Mutational analysis of a nanobody designed against PqqD

A helix-borne phenylalanine, next to a short strand, marks the chosen site on coenzyme PQQ synthesis protein D (PqqD) from Bacillota. The binder was a 121-residue nanobody (VHH). Binding was never measured, and all structures and outcomes below are computed predictions.

Target sequence: MKIKEGYLVREIADCYIVVPVGERVIEFKGIMTLNDTGNFIWRCLTEDISYNQLLTSILDEYEIDEVTAKADLDDFIQSARESGVLEE

Starting nanobody: QVQLQESGGGLVQAGGSLRLSCAASGRTSSIAVMGWFRQAPGTEREFVAAIVRANGDTYYADSVKGRFTISIDKAKNTVYLQMNSLKPEDTAVYYCAALVLERFISQFSYWGQGTQVTVSS

Residues are numbered sequentially along each chain, without an antibody numbering scheme. In the starting model, CDR3 ran along the target's Met32–Leu34 strand and placed the binder's Phe104 and Ile105 against the target's Phe76. CDR2 met a neighboring patch formed by target residues Arg10, Ile12, Val19 and Ile31. Each step mutated the best design so far, called the template, and was compared with it.

Step 1. L99F in CDR3 lowered predicted binding. The binder's Leu99 had rested against the target's Met32 and Thr33, whereas the variant could not be placed reliably on the target. A rigid aromatic ring may have been too bulky to lie against this strand.

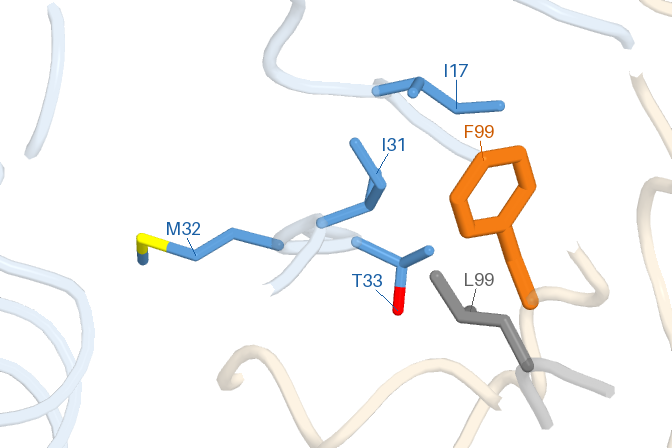
L99F is shown near Ile17, Ile31, Met32 and Thr33, with the old side chain in gray, the new one in orange and target residues in blue. Only one of the repeated predictions is pictured each time, with dashes for its possible hydrogen bonds; the text counts only contacts that most of the models share.

Step 2. The S106Y variant, also altered in CDR3, had a looser predicted hold than the template. The binder's Ser106 had formed a backbone-to-backbone hydrogen bond with the target's Thr33. Tyrosine could in principle keep that bond, but its ring may have crowded the close approach of the chains. The modelled complex was too uncertain to confirm this.

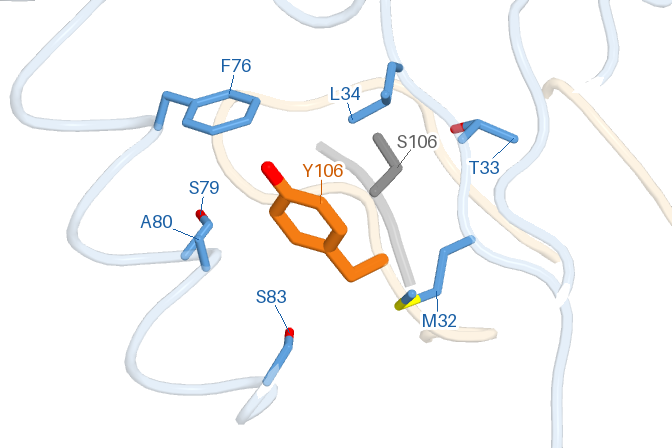
S106Y is shown with the target's Met32–Leu34 strand, Phe76, Ser79 and Ser83.

Step 3. Introduced together, L99F/L101P produced a loss in predicted binding and left the binding mode unresolved. The binder's Leu101 had contacted the target's Cys15 and Thr33, and proline would shorten that side chain and constrain CDR3. Because L99F was already unfavorable alone, the proline's own effect could not be judged.

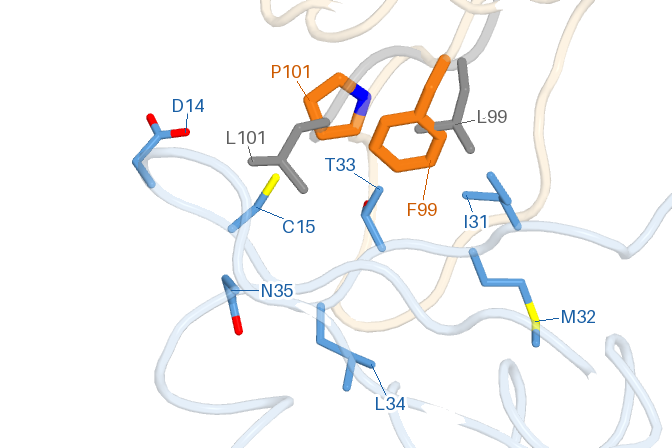
L99F/L101P is shown with target residues Asp14, Cys15 and Ile31 through Asn35.

Step 4. L99A gave a binder predicted to be weaker than the template. No dependable arrangement of the complex emerged, but a methyl group would probably fall short of the target's Met32 and Thr33. Taken with step 1, this suggested that position 99 needed a side chain of intermediate size.

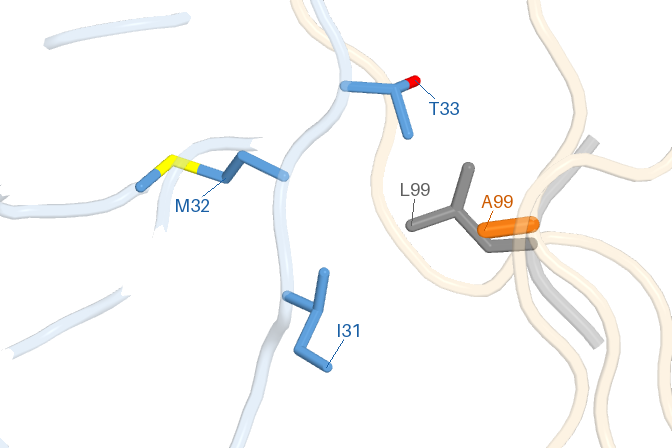
L99A is shown beside the target's Ile31, Met32 and Thr33.

Step 5. The CDR3 mutation I105T seemed to hurt predicted binding. The binder's Ile105 had occupied a largely nonpolar pocket lined by the target's Met32, Leu34, Phe76, Ser79 and Ala80. Threonine would fill less of it and bury a hydroxyl group, a plausible cause, although the variant's position on the target was uncertain.

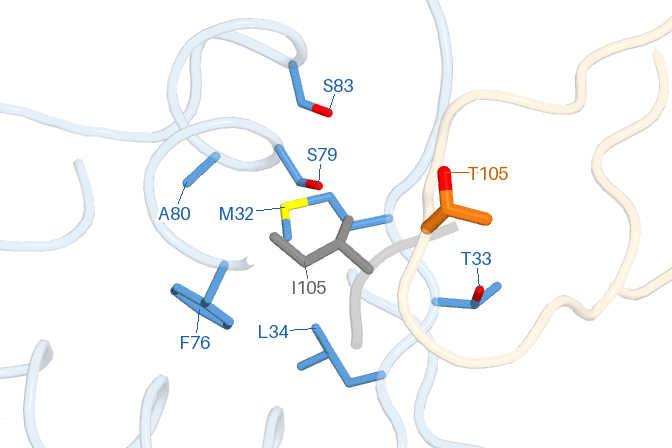
I105T is shown among target residues including Met32, Leu34, Phe76, Ser79 and Ala80.

Step 6. A32R in CDR1 was predicted to favor complex formation. The binder's Ala32 had only grazed the target's Thr33, while arginine formed a salt bridge with Asp14 in a target loop and lay against the adjacent Cys15. The binder's Leu101 also gained contact with the target's Asn35. A long, positively charged side chain apparently suited this acidic spot, and the variant became the template.

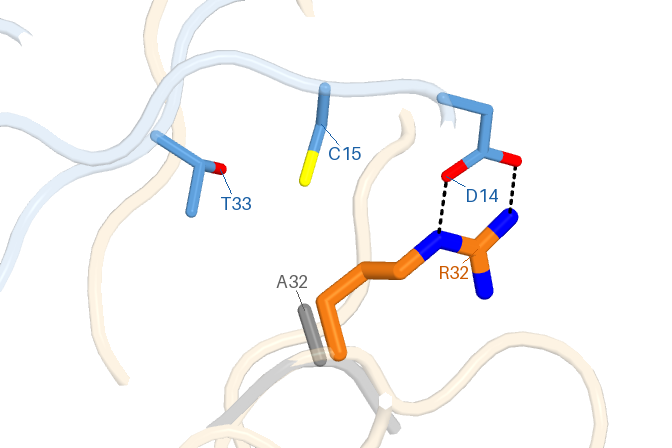
A32R is shown with the target's Asp14, Cys15 and Thr33.

Step 7. R32W reduced predicted binding. Tryptophan contacted the target's Ala13 and Cys15 but could not replace the salt bridge to Asp14. Elsewhere, the binder's Phe37 gained contact with the target's Gly30, while its Val33, Tyr59 and Leu101 lost the target's Ile31, Val19 and Asn35, respectively. Bulk thus appeared to be a poor substitute for charge.

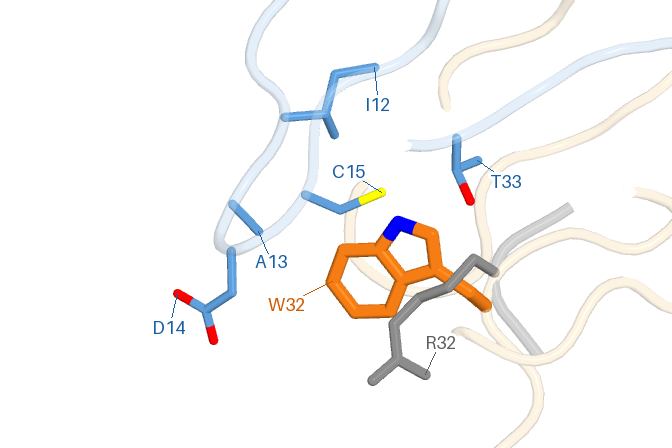
R32W is shown with the target's Ile12 through Cys15 and Thr33.

Step 8. With I105L, the modelled hold on the target was much firmer. Leucine kept the template's contacts with the target's Met32, Leu34, Phe76 and Ser79, and added contact with Ala80 and a hydrogen bond to Ser79 involving the backbone. The binder's Arg103 also gained a salt bridge with the target's Glu82. As the two side chains are isomers, the gain probably reflected shape, with branching farther from the backbone letting the loop settle against the helix. I105L joined A32R in the template.

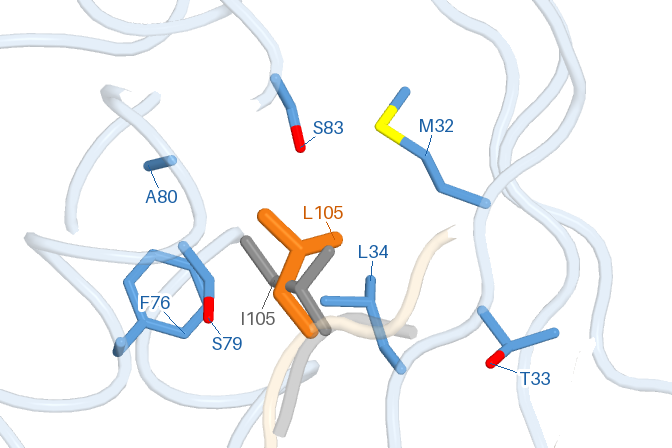
I105L is shown among target residues including Met32, Leu34, Phe76, Ser79 and Ala80.

Step 9. L99T produced a large loss in predicted binding. In this template, the binder's Leu99 lay against the target's Ile31, Met32 and Thr33, whereas threonine made only marginal contact with Ile31 and Thr33. The shorter, more polar residue apparently covered too little of this surface, consistent with the alanine result.

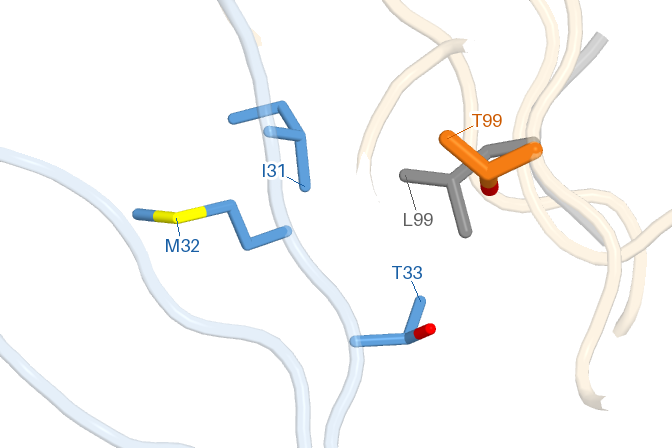
L99T is shown beside the target's Ile31, Met32 and Thr33.

Step 10. R32L/F104L was predicted to bind less tightly than the template. The binder's Leu32 touched the target's Cys15 and Thr33 but gave up the Asp14 salt bridge, and its Leu101 lost contact with Cys15. In CDR3, Leu104 retained the backbone hydrogen bond to the target's Asn35 and contacts with Thr37, Asp72 and Phe76, while exchanging Asp75 for Gly38. The missing charge echoed step 7, but the two mutations' contributions could not be separated.

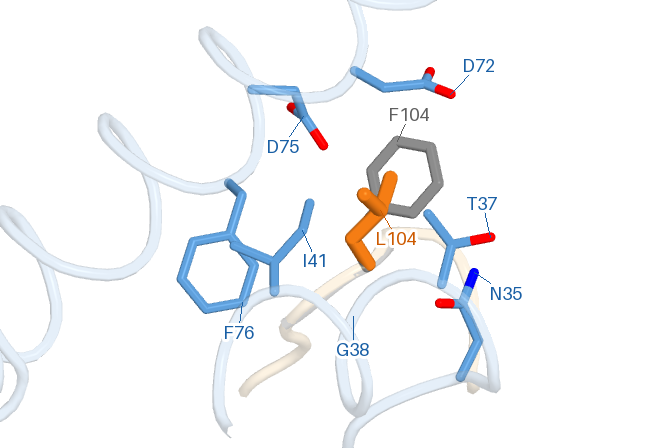
F104L is shown with target residues including Asn35, Thr37, Gly38, Asp72, Asp75 and Phe76.

Step 11. The CDR3 mutation R103H appeared to weaken binding in the model. The binder's Arg103 had formed salt bridges with the target's Asp75 and Glu82 and a hydrogen bond with Ser79. Histidine merely brushed the target's Asn35 and Asp75. Shorter and mostly uncharged at neutral pH, it was probably unable to span this acidic face of the helix.

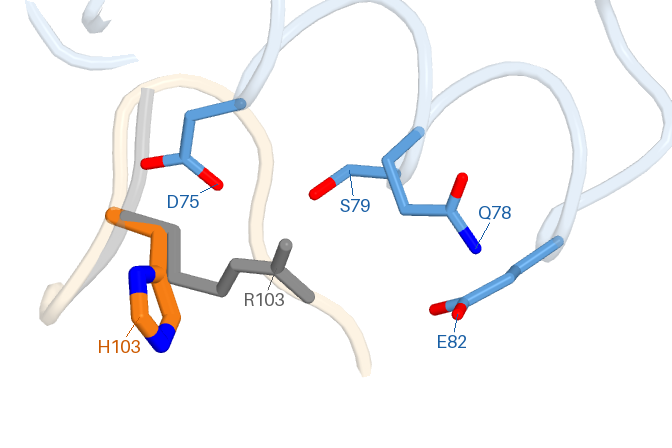
R103H is shown with the target's Asp75, Gln78, Ser79 and Glu82.

Step 12. Y59E in CDR2 was predicted to disfavor complex formation strongly. The binder's Tyr59 had covered the target's Val19 and Ile31, and the variant had no well-defined placement. Losing the ring and bringing a carboxylate to a hydrophobic patch could each have contributed.

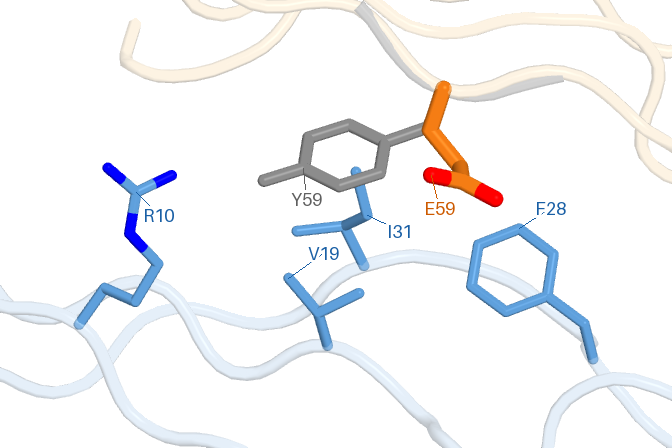
Y59E, overlaid on the template's pose, is shown with the target's Arg10, Val19, Phe28 and Ile31.

Step 13. L99I/S106N raised predicted binding. The binder's Ile99 kept contact with the target's Ile31 and Thr33, though not Met32, and preserved leucine's size and nonpolar character. Its Asn106 retained the backbone pairing with the target's Thr33 and added a further hydrogen bond to that residue. The extra bond may have helped, but neither mutation was tested alone. Both were carried into the template.

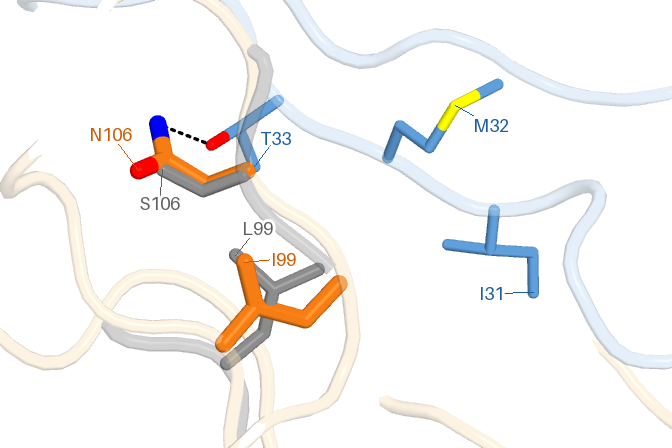
L99I/S106N is shown with the target's Ile31, Met32 and Thr33.

Step 14. The L105F variant had a much looser predicted hold. Phenylalanine kept leucine's side-chain contacts, which by now included the target's Trp42, and reached the target's Ser83 and Val85, but the hydrogen bond to Ser79 disappeared. The binder's Arg103 lost its salt bridge to the target's Glu82, and its Phe104 lost contact with Asp75. Both gained interactions with the target's Asn35, and framework Phe47 met the target's Gly30. The ring probably overfilled the pocket and displaced CDR3 from the helix, despite touching more residues.

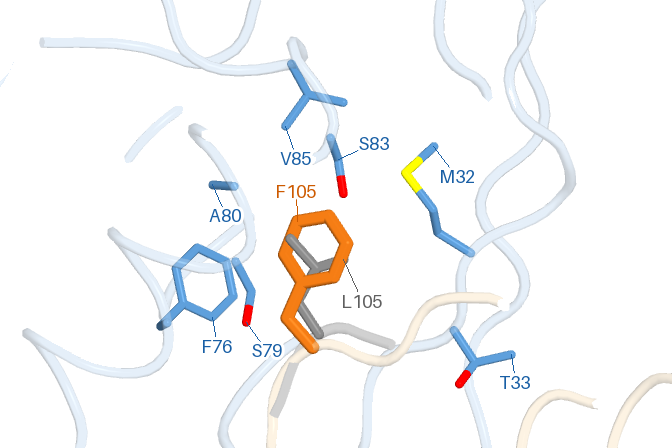
L105F is shown among target residues including Met32, Phe76, Ser79, Ala80, Ser83 and Val85.

Step 15. In CDR2, N55Q/Y59S produced a large drop in predicted binding, and the complex could not be modelled with confidence. The binder's Asn55 had contacted the target's Ile12, and its Tyr59 the target's Val19 and Ile31. Serine would leave the latter patch exposed, in keeping with step 12, although the longer glutamine may also have contributed.

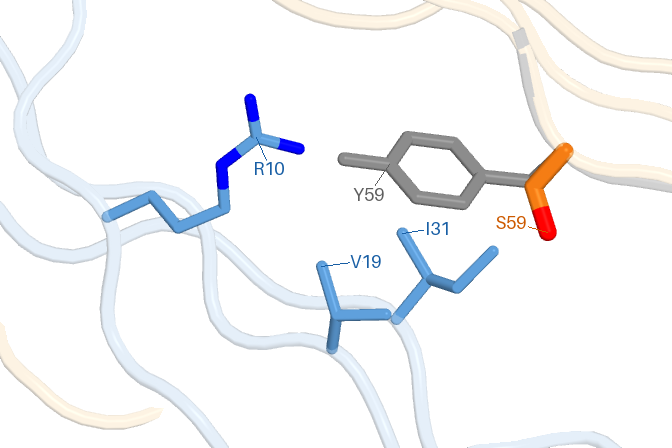
Y59S, overlaid on the template's pose, is shown with the target's Arg10, Val19 and Ile31.

Step 16. Q107W in CDR3 left predicted binding about level with the template. The binder's Gln107 had touched and hydrogen-bonded to the target's Ser83. Tryptophan lost the bond but lay against the target's Ser79, Glu82 and Ser83, so broader contact may have offset the loss. The template kept glutamine.

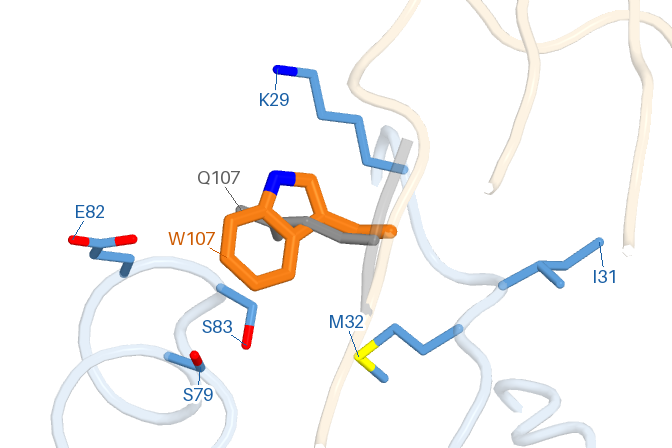
Q107W is shown with target residues including Met32, Ser79, Glu82 and Ser83.

The best design overall was the template from step 13, carrying A32R/L99I/I105L/S106N. Its interface was modelled with confidence, and its predicted binding was far better than that of the starting nanobody.

Final nanobody: QVQLQESGGGLVQAGGSLRLSCAASGRTSSIRVMGWFRQAPGTEREFVAAIVRANGDTYYADSVKGRFTISIDKAKNTVYLQMNSLKPEDTAVYYCAAIVLERFLNQFSYWGQGTQVTVSS

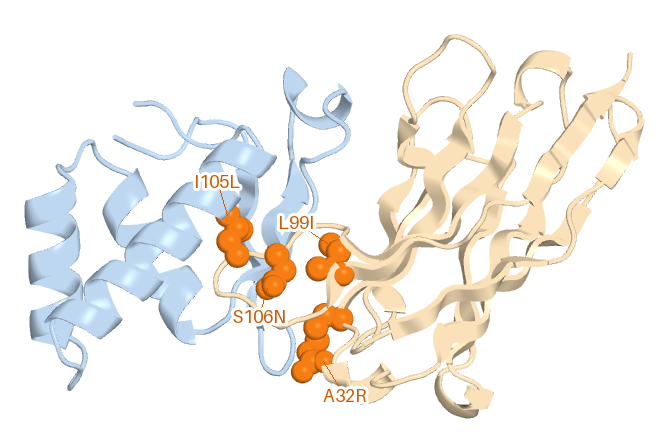
The final complex is shown with the target in pale blue, the binder in pale orange and the side chains that differ from the start as orange spheres.

Overall, the predictions favored a binder that fitted its aliphatic side chains closely to PqqD and paired arginines with nearby acidic residues. Leucine was preferred at binder position 105, in the pocket by the target's Leu34 and Phe76, and leucine or isoleucine at position 99, against the target's Ile31 and Thr33. Arginine was favored at position 32 for the target's Asp14 and at position 103 for its Asp75 and Glu82. The best design also kept the binder's Tyr59 over the target's Val19 and Ile31, and held Phe104 and a compact, polar Asn106 in backbone contact with the target's Asn35 and Thr33. Position 107 tolerated either glutamine or tryptophan. The predictions argued against aromatic rings at binder positions 99, 105 and 106, small or polar residues at 99 and 105, and replacing either arginine or Tyr59.